The target, a bacterial rhodanese-like domain protein: MQNDVLTIARDELRDKLRRHDDFKLVMSLNEWAFQQKHIRGSIHFNTPDDMLRGLRKDEEIIVYCSNVACKASINAYHLLVDNGYTRVRRYADGLSDWEVAGLPLEGNWIKGDVEEQQ

The starting design, a 92-residue minibinder: SEKELALRLGARFYNLVKSRMSDEEFRDNPELVKKVLNEFLKDLSAEELRAVRAIYYHQVDISGEAFDMFQYALQTYADEDFLEDLFEKRLN

Backbone model:
């Protein structure tokens, strides 16, 4: 596999969320960052150990962080794959791509310090 | 301890950010945040850089606004090649 990081494109992720597909969308940043701005329907974990305890090895998991340069989602991807998770992809373009496309976001920066969306 | 150093680095970065920009600028001006972050990282000691590496890879179990903001900035705005090169040159 190319660098062993499988990816998902924005439009496929959007469609999975709109269909309410059974998967976990994991923001690979900390709780403070999650509270400020995240993709609607995503979850977060404060530590790598919490992520491993909170996810089943056989479920579909998509990891993302701030943008294509943000390595947190690559690190999360490899941690999951190295620990036996078999259905993991990275949304590489991340939060910035989602925001530019005008897709649903939640958080304090969306509802508190910026215009509400949703 | 590594946790104490991480908390102090977070507080130092937080104070630097507050002195250089508004909350809106931090949210909306990635180039300014990246510039301030790079200035901050440039003068850190090897021990401080080990703590930064641990923060960057989520290897410290700490929370708090200043720490979390610093970790977010590292993960969002730091050039990964710059960070890894810095870690390799200064820590090995």
């Amino acid at each position: 596999m190319q660098n062993d990081v499988l990816t998902i494109a924005r439009d496929e992720l959007r469609d999975k969320l709109r269909r309410h597909d059974d998967f976990k969308l994991v923001m690979s940043l900390n709780e403070w960052a999650f509270q400020q701005k995240h993709i609607r329907g995503s979850i977060h974990f404060n530590t790598p150990d919490d992520m491993l305890r909170g996810l089943r090895k056989d479920e579909e998991i998509i990891v993302y962080c701030s943008n294509v340069a943000c390595k947190a989602s690559i690190n999360a991807y490899h941690l999951l794959v190295d620990n036996g998770y078999t259905r993991v992809r990275r949304y590489a373009d991340g939060l910035s791509d989602w925001e530019v496309a005008g897709l649903p976001l939640e958080g304090n920066w969306i509802k508190g310090d910026v215009e509400e969306q949703q | 301890s590594e946790k104490e150093l991480a908390l102090r680095l977070g507080a130092r970065f937080y104070n630097l950010v507050k002195s250089r920009m508004s909350d809106e600028e931090f949210r909306d001006n990635p180039e300014l945040v990246k510039k301030v972050l790079n200035e901050f990282l440039k003068d850190l000691s090897a021990e401080e850089l080990r703590a930064v590496r641990a923060i960057y890879y989520h290897q410290v179990d700490i929370s708090g606004e200043a720490f979390d903001m610093f970790q977010y900035a590292l993960q969002t705005y730091a050039d990964e090649d710059f960070l890894e090169d810095l870690f390799e040159k200064r820590l090995n």

The site includes a stretch of the target from Leu29 to Ala33, where Asn30 offers hydrogen bonds and Trp32, together with Trp109, offers aromatic surface. The binder meets it mainly with helix 5: Asp68 and Gln71 hydrogen-bond to Asn30, while Tyr72 lies against Leu29, Ala33 and both tryptophans. Elsewhere, binder Thr76 hydrogen-bonds to target Ser66, and binder Glu80 forms a salt bridge with target Lys71.

All structures here are computed, and every statement about binding comes from a prediction, not a measurement. Each variant mutates the reference, meaning the best binder so far, and is compared with it.

Y57H+Y72A lowers predicted affinity. Binder position 57 has no stable contact before or after, but Ala72 keeps only target Trp32 of the tyrosine's partners, and hydrogen bonds from binder Gln71 and Thr76 disappear. Losing the ring at 72 is the likelier cause, though the mutations are not separated.

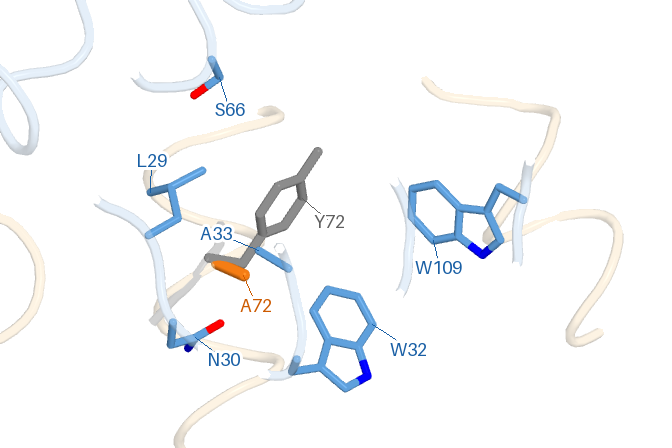
Y72A, with the old side chain in gray, the new in orange, and target Leu29, Asn30, Trp32, Ala33, Ser66 and Trp109 in blue. Only one of the repeated predictions is pictured each time, with dashes for its possible hydrogen bonds; the description keeps to bonds found in a majority of the models.

With D61N, predicted affinity is about the same. Neither side chain in this binder loop engages the target consistently, so removing the charge seems to matter little.

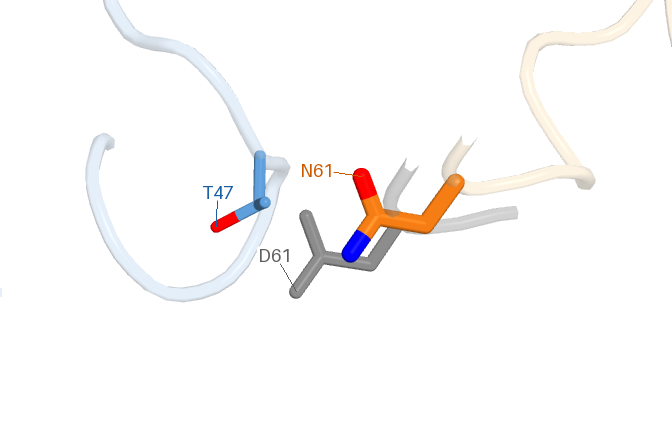
D61N near target Thr47.

For R27D+E65Y, predicted affinity is far lower. Binder Arg27 rests on target Trp109 in the reference, and Glu65 grazes target Trp32. The variant cannot be placed reliably, so there are no new contacts to explain the drop.

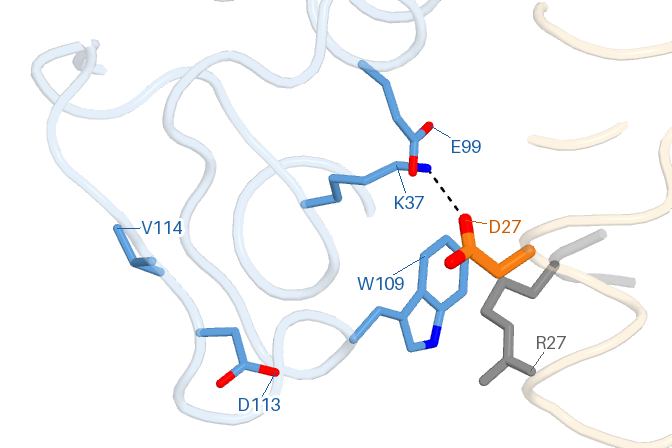
R27D among target Lys37, Glu99, Trp109 and Asp113.

R27V+Y56Q+E80Q leaves predicted affinity essentially unchanged. Binder Val27 still reaches target Trp109, while Gln56 loses its packing against target Lys71 and Gln80 gives up the salt bridge. Those Lys71 contacts therefore look dispensable, at least in this combination.

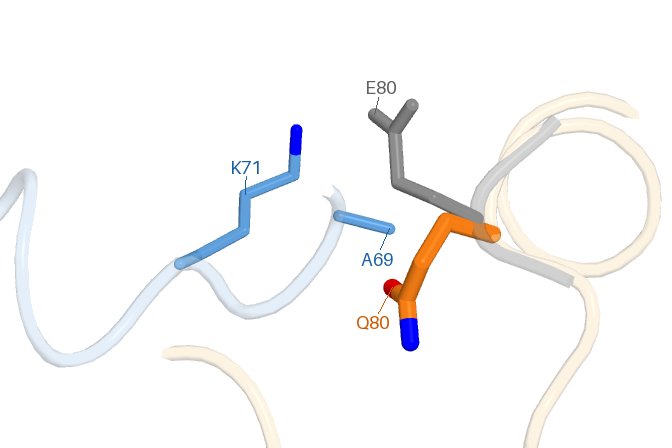
E80Q beside target Ala69 and Lys71, with the old binder laid onto the new pose.

K3R+Q71E raises predicted affinity and replaces the starting design as the reference. Binder position 3 stays out of contact, and Glu71 hydrogen-bonds to target Asn30 as the glutamine did. A charged acceptor may strengthen that bond, but a contribution from Arg3 cannot be excluded.

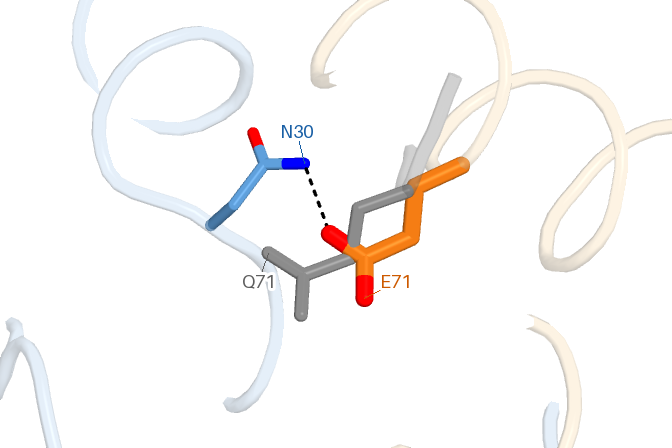
Q71E beside target Asn30.

Predicted affinity is lower with F26Y+Y56F. Binder Tyr26 keeps the contact with target Trp109, but binder Tyr72 loses its own, and Phe56 only brushes target Lys71. Since an earlier variant tolerates lost packing at 56, a disturbance around Trp109 is a plausible cause.

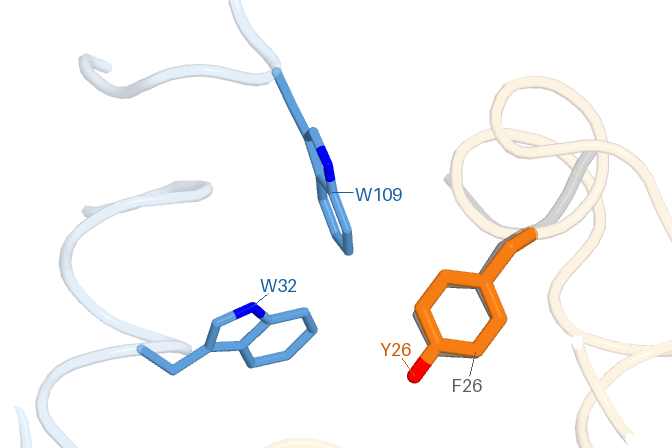
F26Y beside target Trp32 and Trp109.

E71I gives lower predicted affinity. An isoleucine side chain cannot hydrogen-bond, and this one scarcely reaches target Asn30. As a single mutation, it is good evidence that the position favors a polar partner for the target's amide.

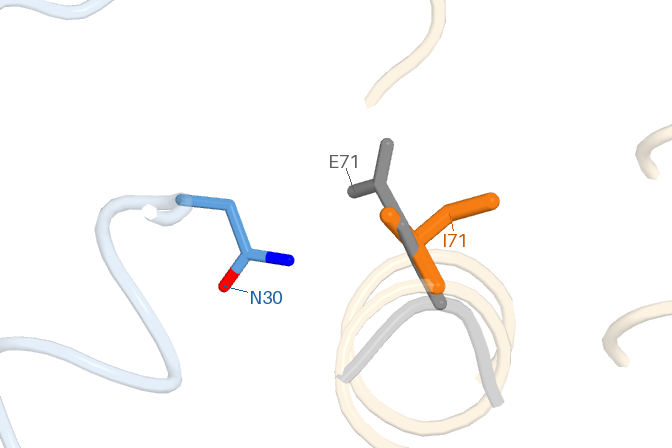
E71I beside target Asn30.

L91I makes no appreciable difference to predicted affinity. This conservative swap in binder helix 6 involves no lasting contact with the target.

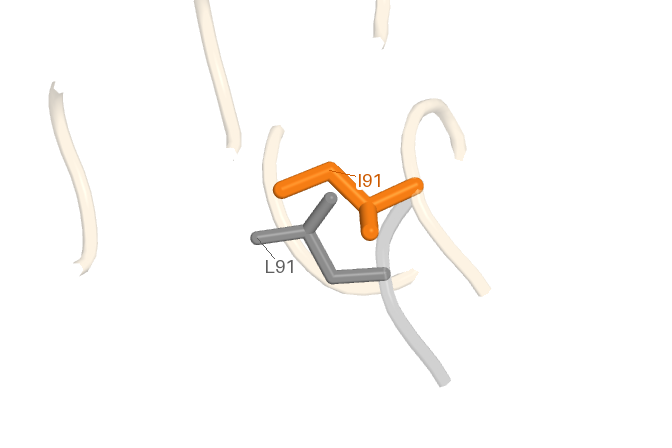
L91I, with no target residue close enough to draw.

With E71H, predicted affinity is higher, and the variant becomes the reference. Histidine preserves the hydrogen bond to target Asn30. Binder His58 also gains packing against target Lys71 and Asn75, and binder Gln75 against target Cys70, although Tyr72 leaves target Ala33. The benefit may thus come from how the wider interface settles.

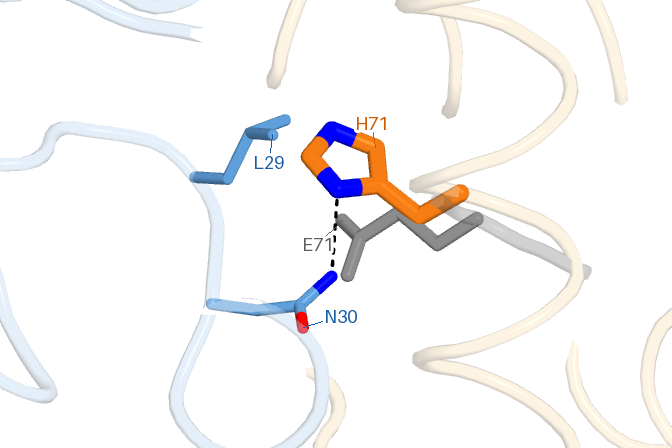
E71H beside target Leu29 and Asn30.

D61Y+H71E raises predicted affinity, and both mutations carry forward. Binder Tyr61 reaches from its loop to target Pro48, while Glu71 bonds to target Asn30 and touches Leu29. This new reference differs from the earlier Glu71 reference only by D61Y, which points to the tyrosine as the source of the gain. Aromatic rings often stack well against proline.

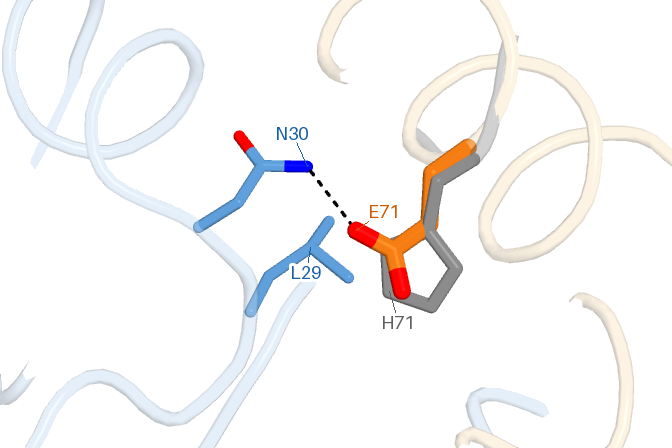
H71E beside target Leu29 and Asn30.

E65D+E80D has lower predicted affinity. Both binder side chains keep their charge but shorten by one carbon. Asp65 still contacts target Trp32, whereas Asp80 loses the salt bridge to target Lys71. Because the variant with Gln80 loses that bridge without penalty, the contacts do not fully explain this result.

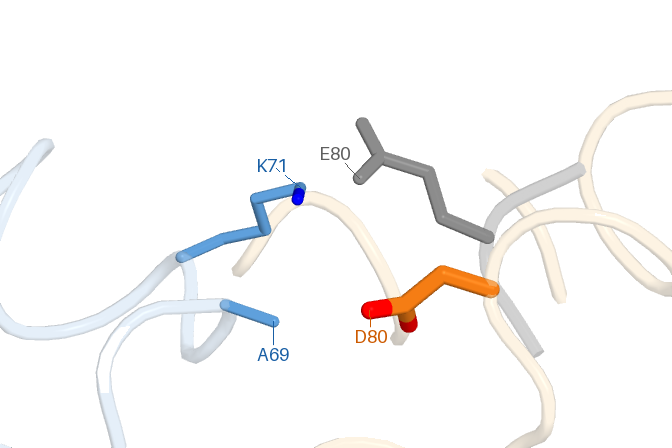
E80D near target Ala69 and Lys71.

Predicted affinity falls sharply with Y72E+E80A, and the model finds no dependable binding arrangement. The mutations remove the binder's salt bridge and put a carboxylate where a ring lay against target Leu29, Trp32 and Trp109. Burying charge on such a nonpolar surface is costly, and is probably the larger problem.

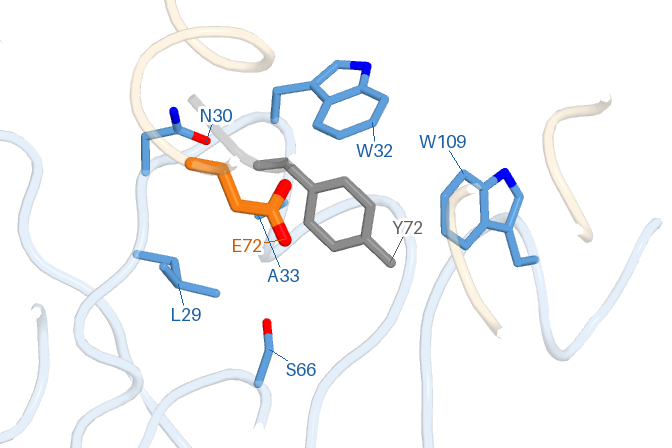
Y72E with target residues including Leu29, Trp32 and Trp109.

H58G+D68Y+E71Q lowers predicted affinity. Binder Gly58 loses the histidine's packing against target Leu29, Ala72 and Asn75, and glycine may also loosen helix 4. Binder Tyr68 retains its packing but lacks the aspartate's hydrogen bond to the backbone of target Trp32. Binder Gln71 keeps target Asn30 but loses Leu29. Any of these changes could contribute.

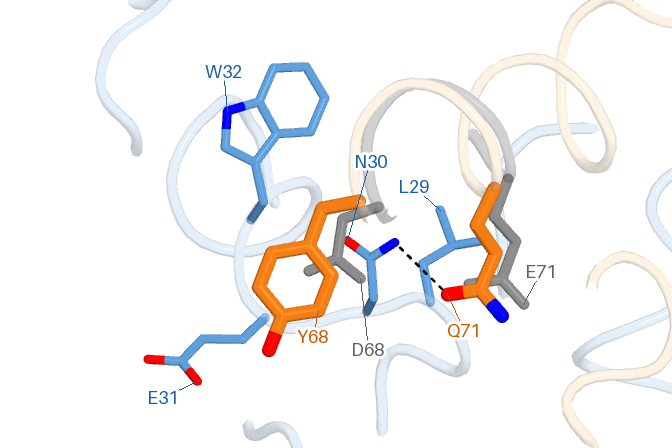
D68Y and E71Q beside target Leu29, Asn30, Glu31 and Trp32.

For D68I+Y72A+E80R, predicted affinity is much lower, and the binder's placement is too uncertain to read contacts from. The mutations remove a hydrogen-bonding side chain at 68 and the ring at 72, and turn the partner of target Lys71 positive. Their separate costs are unknown.

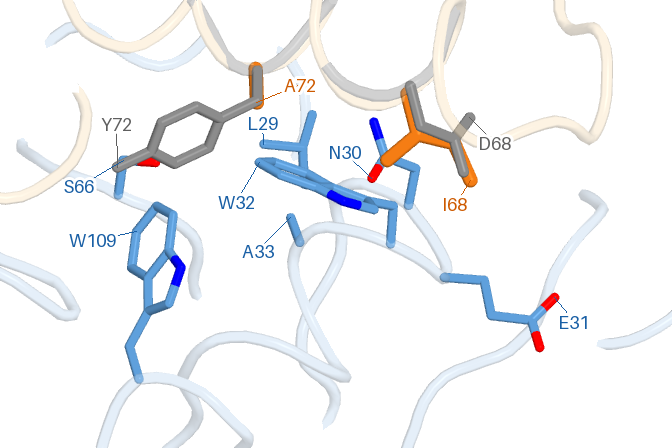
Y72A and D68I near target Asn30, Trp32 and Trp109, with the variant laid onto the earlier design's pose.

D68Q+Y72W+Q75M gives higher predicted affinity and becomes the reference. Binder Gln68, longer than aspartate, hydrogen-bonds to the backbone of target Glu31 as well as Trp32. Binder Trp72 covers target Trp32, Ala33 and Trp109, and Met75 lies against target Leu29 and Lys71. In the binder's loop, Gln59 gains a bond to the backbone of target Ser28, and Tyr61 adds target Thr47. Better nonpolar coverage and added hydrogen bonds may both help, but no single mutation can take the credit.

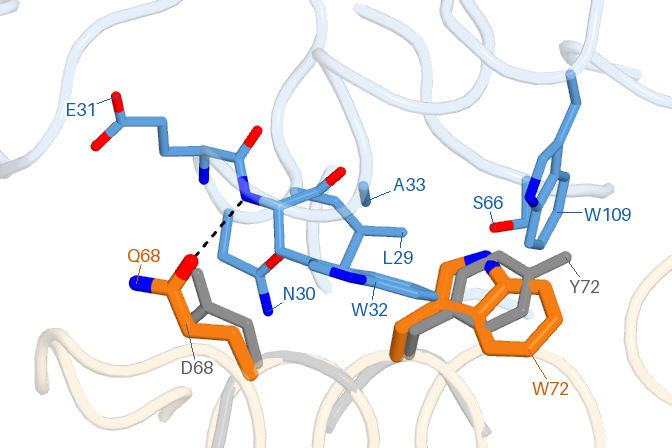
Y72W and D68Q with target residues including Glu31, Trp32, Ala33 and Trp109.

Y61M+W72L makes predicted affinity far lower. Binder Met61 keeps target Pro48 but loses Thr47, and Leu72 keeps target Trp32 and Ala33 but loses Trp109. Contacts from binder Tyr57 and Gln59 also vanish. Both replacements are hydrophobic, which suggests that ring size and shape matter at one or both positions.

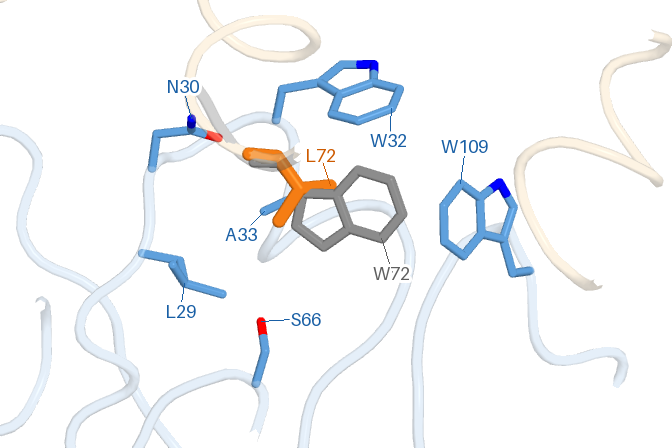
W72L with target residues including Trp32, Ala33 and Trp109.

The best design is therefore K3R+D61Y+D68Q+Q71E+Y72W+Q75M, with a confidently modelled interface and far higher predicted affinity than the start.

Its sequence: SERELALRLGARFYNLVKSRMSDEEFRDNPELVKKVLNEFLKDLSAEELRAVRAIYYHQVYISGEAFQMFEWALMTYADEDFLEDLFEKRLN

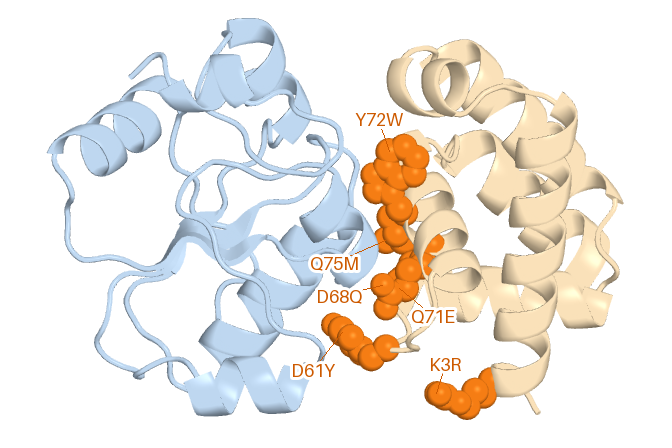
The final complex, with the target in pale blue, the binder in pale orange and side chains that differ from the start as orange spheres.

Against this target, the predictions favor a helix 5 with a large aromatic at binder position 72, spanning target Trp32 and Trp109. They favor a hydrogen-bonding side chain at 71, such as glutamate or histidine, for target Asn30, and a polar one at 68 that reaches the target's backbone. Glutamine at 68 and methionine at 75 do well in combination with Trp72. A tyrosine at binder position 61 extends the interface to target Thr47 and Pro48. Binder Phe26, Arg27, Thr76 and Glu80 supply supporting contacts, although the salt bridge appears optional.

The predictions disfavor a nonpolar side chain such as isoleucine at 71. Every variant with a small, aliphatic or charged residue at 72 also has lower predicted affinity, though each carries other mutations. Aspartate at 27 or 80, glycine at 58 and tyrosine at 26 deserve caution too, with the same caveat.